User: The target is a stress-response A/B barrel domain-containing protein from unclassified Actinomycetes.

Target sequence: MTISHVVMWHLKGETPAEKAVSAERVRSVLLPLVERIPQIISMTLHDSVVHEARNADLILLSEFASVDDLLAYQVHPDHEAAAAVIRSVTTDRVVGDWITGA

Starting nanobody, numbered sequentially: QVQLVESGGGSVQAGGSLRLSCAASGKTDSILAMGWFRQAPGKEREGVAALLRRSGNAYYADSVKGRFTVSLDNAKNTVYLQMNSLKPEDTALYYCAARATKFYYYDGSGFPEYWGQGTQVTVSA

Backbone model:
């Protein structure tokens, strides 16, 4: 069994082109972490295809072996560096964590 | 809740060493992780080192690996940062931080809940 970790954001930007720039910034700092933080089993980013106010703009799907591994990822200095960039290009976020498999 | 107090900052020449301390008080039994951040003038705050209380595992920024060591004295609820081979680029205000909650924070983008007021480290060439 594993822990699934989902983060959804609204991106800064008034236009779709501006939001696409913000999304690329998030992608450029998050995806390299897969090679640097061994606790990450998987990580993918997905653009939303529905653009209503309630819908997030960008979705992170990731997987960890345990809650302890998720904590290790969250406290890792490389993750904090990525998080600082993400905060600069996002307006809000929602997070979910659940057990997958057994 | 949890209060964090840093000490040990100061001025040193390049190549020197300093040891920072951060004493935690209050509801310290809820602390899951402790660590160090720094902020140089005109720069974003950055993570330096983190330590998981339960496992004792430590994690470092690439810029400090091999030079800095984080450790924890559980009996004193004190985290240390041993900084060796200091460079002018290490000059910054150093903050102690802690994650201390009954529920695990599941937001990988969030800040730690508790922060010290910071201690200045200045490294001259």
């Amino acid at each position: 069994m594993t822990i699934s970790h989902v983060v959804m954001w609204h991106l800064k930007g008034e236009t779709p082109a501006e939001k696409a720039v913000s999304a690329e910034r998030v992608r450029s700092v998050l995806l390299p972490l897969v090679e640097r933080i061994p606790q990450i089993i998987s990580m993918t980013l997905h653009d939303s295809v529905v653009h209503e106010a309630r819908n997030a703009d960008l979705i992170l799907l990731s997987e960890f072996a345990s809650v302890d591994d998720l904590l290790a990822y969250q406290v890792h200095p490389d993750h904090e560096a990525a998080a600082a960039v993400i905060r600069s290009v996002t307006t809000d976020r929602v997070v979910g964590d659940w057990i997958t498999g057994a | 809740q949890v209060q964090l107090v840093e000490s040990g900052g100061g001025s040193v020449q390049a190549g020197g060493s300093l040891r920072l301390s951060c004493a935690a008080s209050g509801k310290t039994d809820s602390i899951l992780a402790m660590g160090w951040f720094r902020q140089a003038p005109g720069k974003e705050r950055e993570g330096v080192a983190a330590l998981l209380r339960r496992s004792g595992n430590a994690y470092y920024a690439d810029s400090v690996k091999g030079r800095f060591t984080v450790s924890l004295d559980n009996a004193k609820n004190t985290v240390y940062l041993q900084m060796n081979s200091l460079k002018p680029e290490d000059t910054a205000l150093y903050y102690c931080a802690a994650r201390a909650t009954k529920f695990y924070y599941y937001d990988g983008s969030g800040f730690p809940e508790y922060w010290g007021q910071g201690t200045q480290v200045t490294v001259s060439a």

Reply: All structures and binding effects here are predicted by computation, and none is an experimental measurement.

User: What happens with binder tyrosine 59 to asparagine, tyrosine 104 to isoleucine, aspartate 107 to leucine and serine 109 to histidine? Tyr59 rests on target Ala72 and His76, Tyr104 on target Leu70, and the other two on target Arg93, with Asp107 forming a salt bridge.

Reply: This variant ranks far lower than the start and has no reliable pose. Losing aromatic surface and a charge pair together may be too much.

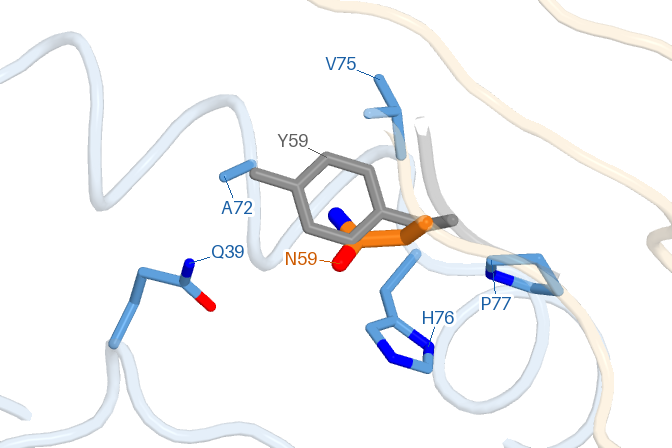
Tyrosine 59 to asparagine near target Ala72 and His76, with the old side chain gray, the new one orange and target residues blue. The close-ups each come from a single predicted structure, whose polar contacts are dashed; the text counts only contacts that most of the models share.

User: And tyrosine 59 to isoleucine with glycine 110 to tyrosine? Gly110, in CDR3, only grazes target Glu80.

Reply: The pair is predicted to weaken binding greatly, leaving the placement uncertain. Isoleucine may fit poorly where a flat ring lay, or the new tyrosine may crowd the loop.

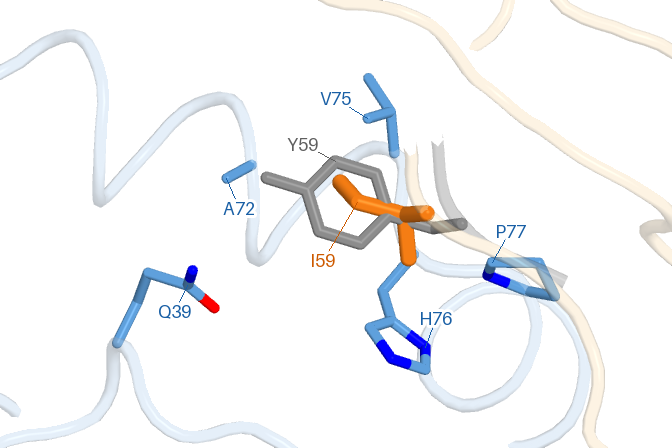
Tyrosine 59 to isoleucine near target Ala72, Val75 and His76.

User: What about tyrosine 106 to serine, at a CDR3 position with no lasting target contact?

Reply: It ranks about level, so the start remains the incumbent. Serine makes no lasting contact either. Binder Phe111 shifts from target Arg87 to Val75, and binder Asp62 loses its salt bridge to target Arg36, with little net effect.

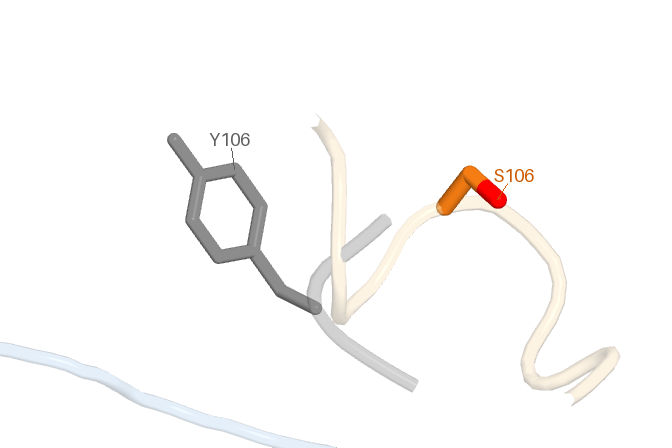
Tyrosine 106 to serine, with the old binder laid onto the new pose and no target residue close enough to draw.

User: Suppose we change alanine 33 to tryptophan and glycine 110 to alanine. These lightly brush target Val75 and Glu80, respectively.

Reply: That is expected to reduce affinity sharply, and no dependable pose emerges. Tryptophan may be too large for the space beside target Val75, though its effect isn't isolated.

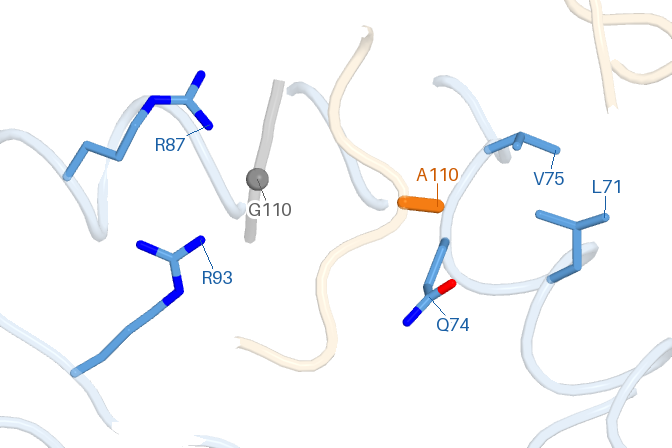
Glycine 110 to alanine, laid onto the earlier design's pose, near target Gln74, Val75 and Arg87.

User: How about leucine 52 to serine and arginine 99 to serine? Both old residues lie against target Leu71, and Leu52 also meets target Ala72.

Reply: The variant is predicted to bind far more weakly, with no settled pose. Two short polar side chains probably leave this nonpolar patch of target helix uncovered.

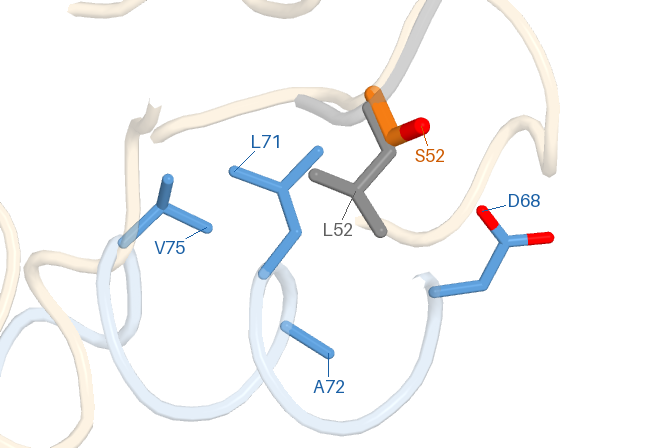
Leucine 52 to serine, laid onto the earlier design's pose, near target Leu71 and Ala72.

User: Take alanine 50 to isoleucine, leucine 52 to valine, arginine 54 to tyrosine and glycine 108 to threonine. Ala50 touches target Val75, Arg54 forms a salt bridge with target Asp68, and Gly108 skims target His5 and Gln74.

Reply: These are expected to hurt badly, and the model cannot place the binder with confidence. Reshaping CDR2's nonpolar face while removing its salt bridge could explain it.

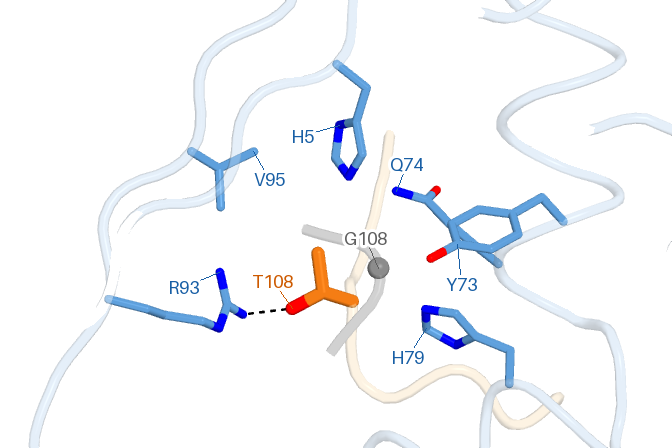
Glycine 108 to threonine near target His5, Gln74 and Arg93.

User: What of tyrosine 59 to asparagine with tyrosine 104 to serine, replacing the rings on target Ala72, His76 and Leu70?

Reply: It ranks lower, again without a trustworthy pose. At least one ring probably supplies useful packing that a small polar group cannot.

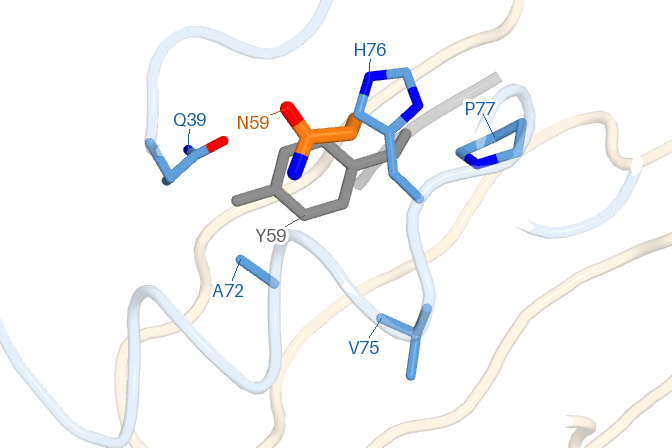
Tyrosine 59 to asparagine near target Gln39, Ala72 and His76.

User: And aspartate 107 to glycine alone, at the salt bridge to target Arg93?

Reply: Predicted binding is essentially unchanged, and the incumbent stays. Glycine holds no steady contact, so that bridge appears dispensable here, as solvent-exposed charge pairs often are.

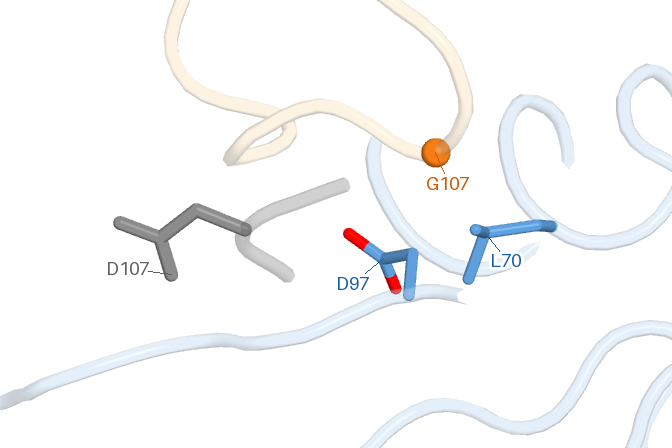
Aspartate 107 to glycine, with the old binder laid onto the new pose, alongside target Leu70 and Asp97.

User: What does glycine 110 to serine do, at the edge of target Glu80?

Reply: It is predicted to strengthen binding, and this variant becomes the incumbent. Ser110 has no persistent target contact, while binder Phe111 moves from target Arg87 to Val75. That shift also accompanies tyrosine 106 to serine without benefit, so the contacts don't explain the gain.

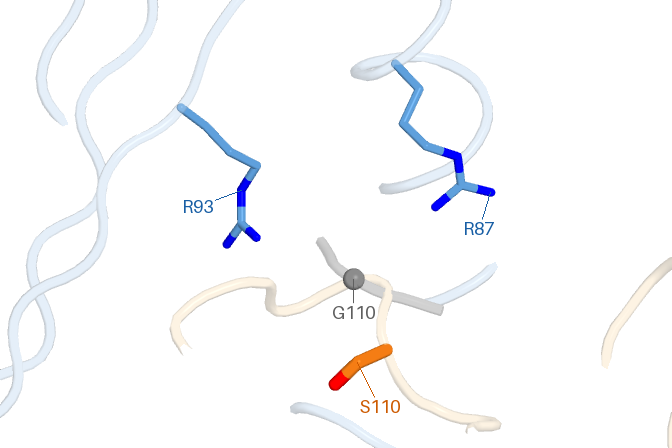
Glycine 110 to serine near target Arg87 and Arg93.

User: Consider leucine 32 to isoleucine, arginine 53 to serine, alanine 58 to threonine and arginine 99 to lysine. In the incumbent, Leu32 touches target Leu71, Arg99 hydrogen-bonds to target Gln74, and the other two have no regular contact.

Reply: The combination is expected to reduce affinity. Ile32 and Lys99 both lie against target Leu71, but lysine doesn't reproduce the bond to Gln74. That loss is one plausible cause.

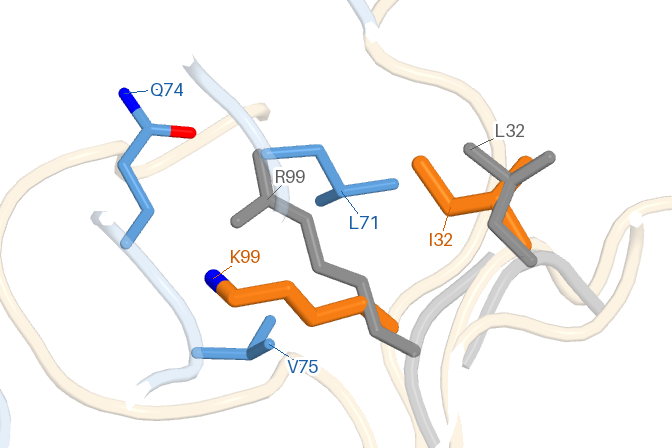
Arginine 99 to lysine and leucine 32 to isoleucine near target Leu71, Gln74 and Val75.

User: What about alanine 50 to proline, leucine 52 to asparagine, glycine 108 to arginine and phenylalanine 111 to leucine? Ala50 and Phe111 meet target Val75, Leu52 covers target Leu71 and Ala72, and Gly108 grazes target Arg93.

Reply: This ranks far below the incumbent, with no convincing pose. Proline may distort the binder's strand, asparagine suits a nonpolar patch poorly, and arginine could repel target Arg93.

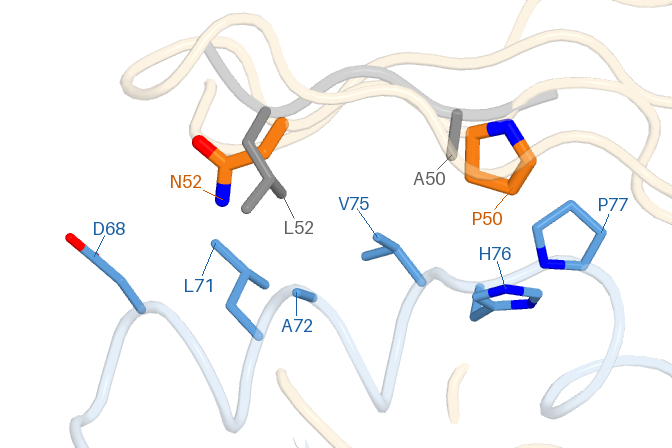
Leucine 52 to asparagine and alanine 50 to proline, laid onto the earlier design's pose, near target Leu71, Ala72 and Val75.

User: How does asparagine 57 to serine fare with phenylalanine 103 to glycine, serine 109 to asparagine and proline 112 to tyrosine? Ser109 brushes target Arg87 and Arg93, and the rest have no sustained contact.

Reply: This variant is predicted to bind more tightly and takes over as incumbent. Tyr112 settles against target Val75 and Glu80 and hydrogen-bonds to Val75's backbone, while Asn109 makes a backbone hydrogen bond with target Arg87. Ser57 and Gly103 remain unengaged. Binder Tyr59 also gains a hydrogen bond to target Gln39, and binder Phe111 reaches target Gln74. Tyrosine's pairing of ring and hydroxyl may contribute, but no replacement can be credited alone.

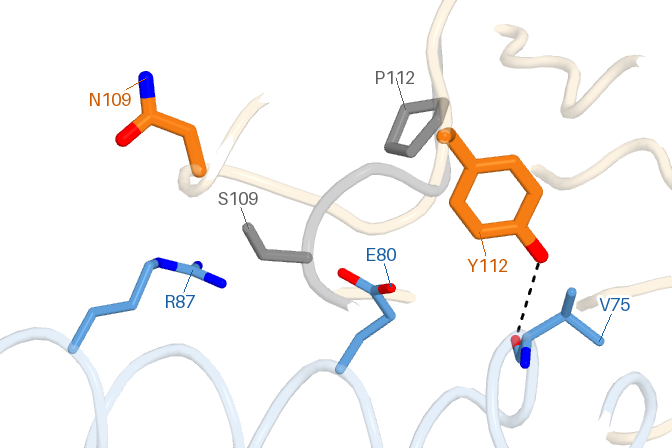
Proline 112 to tyrosine and serine 109 to asparagine near target Val75, Glu80 and Arg87.

User: Now take alanine 33 to phenylalanine, leucine 52 to proline, glycine 108 to arginine and tyrosine 112 to phenylalanine. Ala33 and Tyr112 sit against target Val75, Leu52 against target Leu71 and Ala72, and Gly108 just reaches target Arg87.

Reply: Together they are predicted to weaken binding severely, and the pose becomes unreliable. Crowding at 33, a distorted CDR2, charge repulsion and the missing hydroxyl are all possible causes.

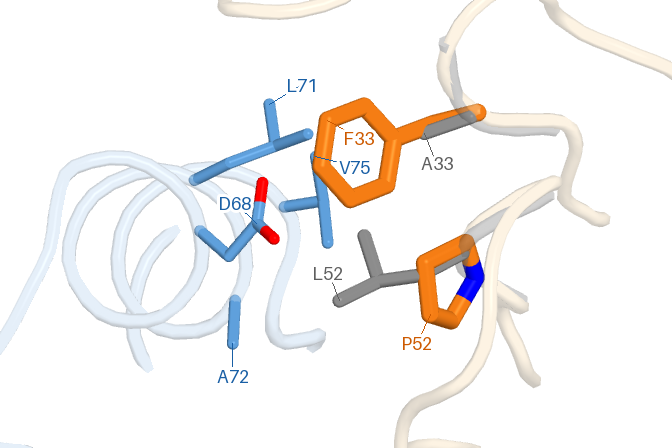
Leucine 52 to proline and alanine 33 to phenylalanine, laid onto the earlier design's pose, near target Leu71, Ala72 and Val75.

User: And phenylalanine 111 to glycine with glutamate 113 to asparagine? Phe111 contacts target Leu71, Gln74 and Val75 and makes a backbone hydrogen bond with target Glu80. Glu113 has no stable contact.

Reply: The pair is expected to enhance affinity, making this the incumbent. Gly111 keeps the backbone bond, and Asn113 stays unengaged. Binder Arg99 now lies on target Leu71 and hydrogen-bonds to Gln74, so removing the ring may give it room. Binder Asp107 gains packing on target Arg87, while binder Tyr106 leaves target Arg93. The two replacements' effects can't be separated.

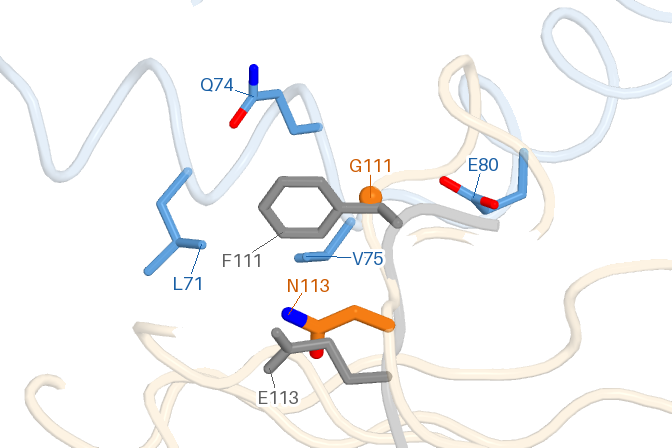
Phenylalanine 111 to glycine and glutamate 113 to asparagine near target Leu71, Gln74, Val75 and Glu80.

User: What happens with alanine 50 to glycine, tyrosine 59 to leucine, glycine 108 to aspartate and tyrosine 112 to proline? Ala50 and Tyr112 engage target Val75, Tyr59 holds target Gln39, Ala72 and His76, and Gly108 has a backbone hydrogen bond with target Arg93.

Reply: The variant ranks much lower. Gly50 loses contact, Pro112 only skims target Glu80, and Leu59 touches target Ala72, Val75 and His76 without bonding to Gln39. Asp108 keeps the backbone bond. Although binder Ser110 gains contact with target Gln74, Arg99 loses its bond there, and binder Asp107 loses its packing and salt bridge with target Arg87. These losses probably add up.

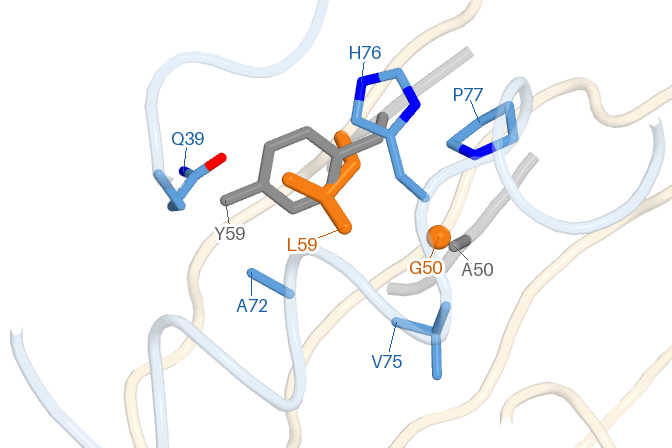
Tyrosine 59 to leucine and alanine 50 to glycine near target Gln39, Ala72, Val75 and His76.

User: How about leucine 52 to glutamine alone, over target Leu71 and Ala72?

Reply: It is expected to hurt greatly, and no credible pose remains. This isolates position 52, where burying a polar amide against nonpolar side chains is probably costly.

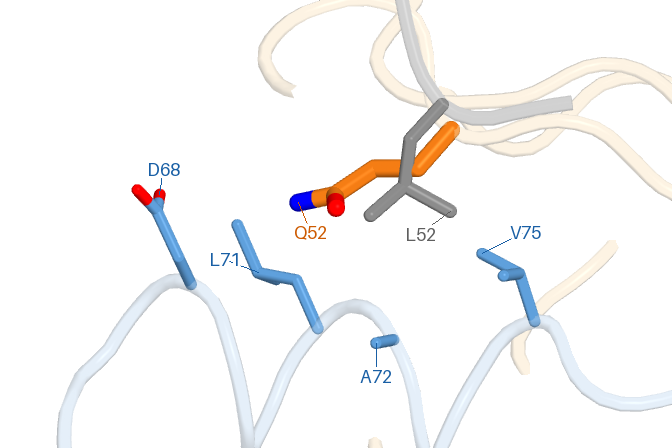
Leucine 52 to glutamine near target Asp68, Leu71 and Ala72.

User: What of tyrosine 59 to lysine and arginine 99 to tyrosine? Besides packing against the target, the old residues hydrogen-bond to its Gln39 and Gln74, respectively.

Reply: Much weaker binding is predicted, with the placement in doubt. Lysine lacks the flat ring and tyrosine lacks arginine's flexible reach, so either could disrupt the fit.

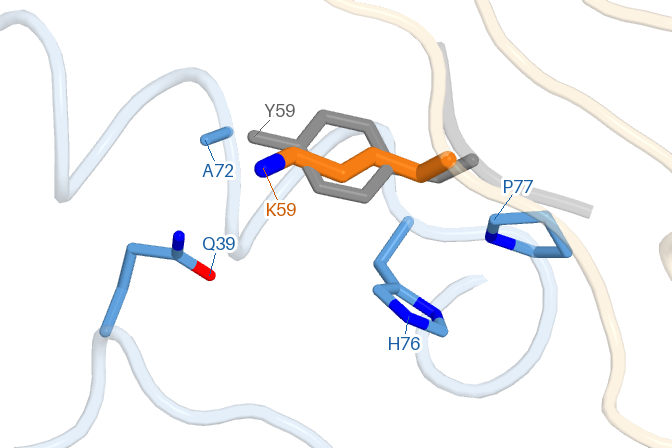
Tyrosine 59 to lysine near target Gln39, Ala72 and His76.

User: And tyrosine 106 to serine in this incumbent, where Tyr106 has no consistent target contact?

Reply: The ranking hardly moves, and the incumbent stands. Serine is equally unengaged, suggesting this side chain matters little in either background.

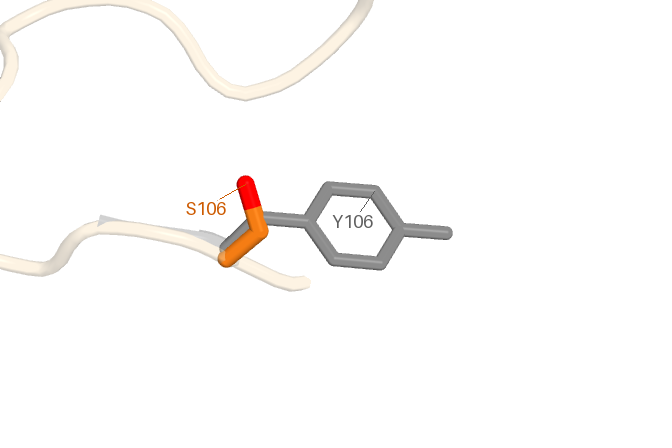
Tyrosine 106 to serine, with no target residue close enough to draw.

User: What does alanine 50 to isoleucine do alone, against target Val75?

Reply: It is predicted to weaken binding substantially. Ile50 touches target Pro77 as well as Val75, so the contacts don't explain the loss. The branched side chain may be too bulky for the surfaces to seat properly.

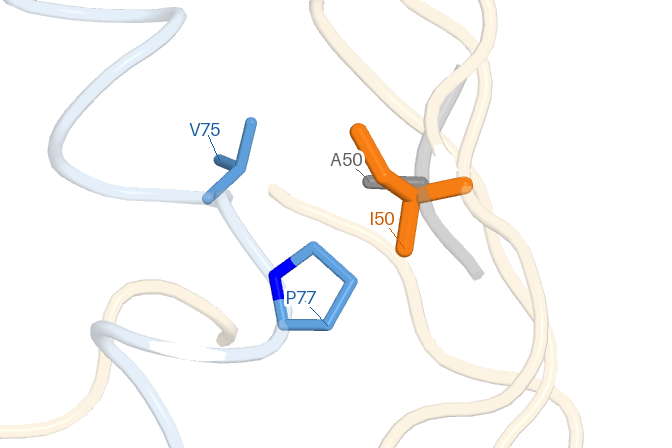
Alanine 50 to isoleucine near target Val75 and Pro77.

User: Which design is best overall, and what does this target want?

Reply: The best carries asparagine 57 to serine, phenylalanine 103 to glycine, serine 109 to asparagine, glycine 110 to serine, phenylalanine 111 to glycine, proline 112 to tyrosine and glutamate 113 to asparagine. It ranks far higher than the start, with a confidently predicted interface.

Final sequence: QVQLVESGGGSVQAGGSLRLSCAASGKTDSILAMGWFRQAPGKEREGVAALLRRSGSAYYADSVKGRFTVSLDNAKNTVYLQMNSLKPEDTALYYCAARATKGYYYDGNSGYNYWGQGTQVTVSA

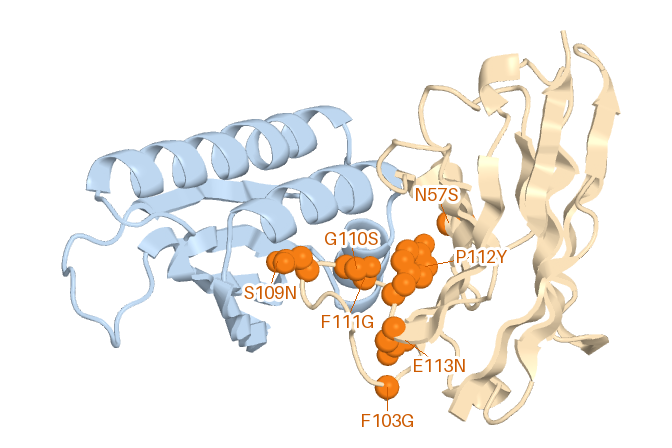
The whole final complex, with the target pale blue, the binder pale orange and side chains that differ from the start as orange spheres.

The predictions favor close nonpolar cover of target Leu71, Ala72 and Val75, with leucine at binder position 52 and small alanines at 50 and, less certainly, 33. Around that patch they favor binder Tyr59 bonding to target Gln39, Arg99 to target Gln74 and Tyr112 to target Val75's backbone, though none is tested alone.

In CDR3, the favored arrangement has binder Gly108 making a backbone bond with target Arg93, Asn109 bonding to target Trp9 and resting on Ala83 and Ile86, and Ser110 and Gly111 bonding to target Glu80, which binder Phe37 also touches. Salt bridges join binder Arg54, Asp62 and Asp107 to target Asp68, Arg36 and Arg87, although those made by Asp62 and Asp107 look expendable in the starting design. Binder position 106 tolerates serine.

The predictions argue most clearly against extra bulk at binder position 50 and a polar side chain at 52. On evidence from combined replacements only, they also discourage large rings at 33, arginine at 108 and giving up Tyr59, Arg99 or Tyr112.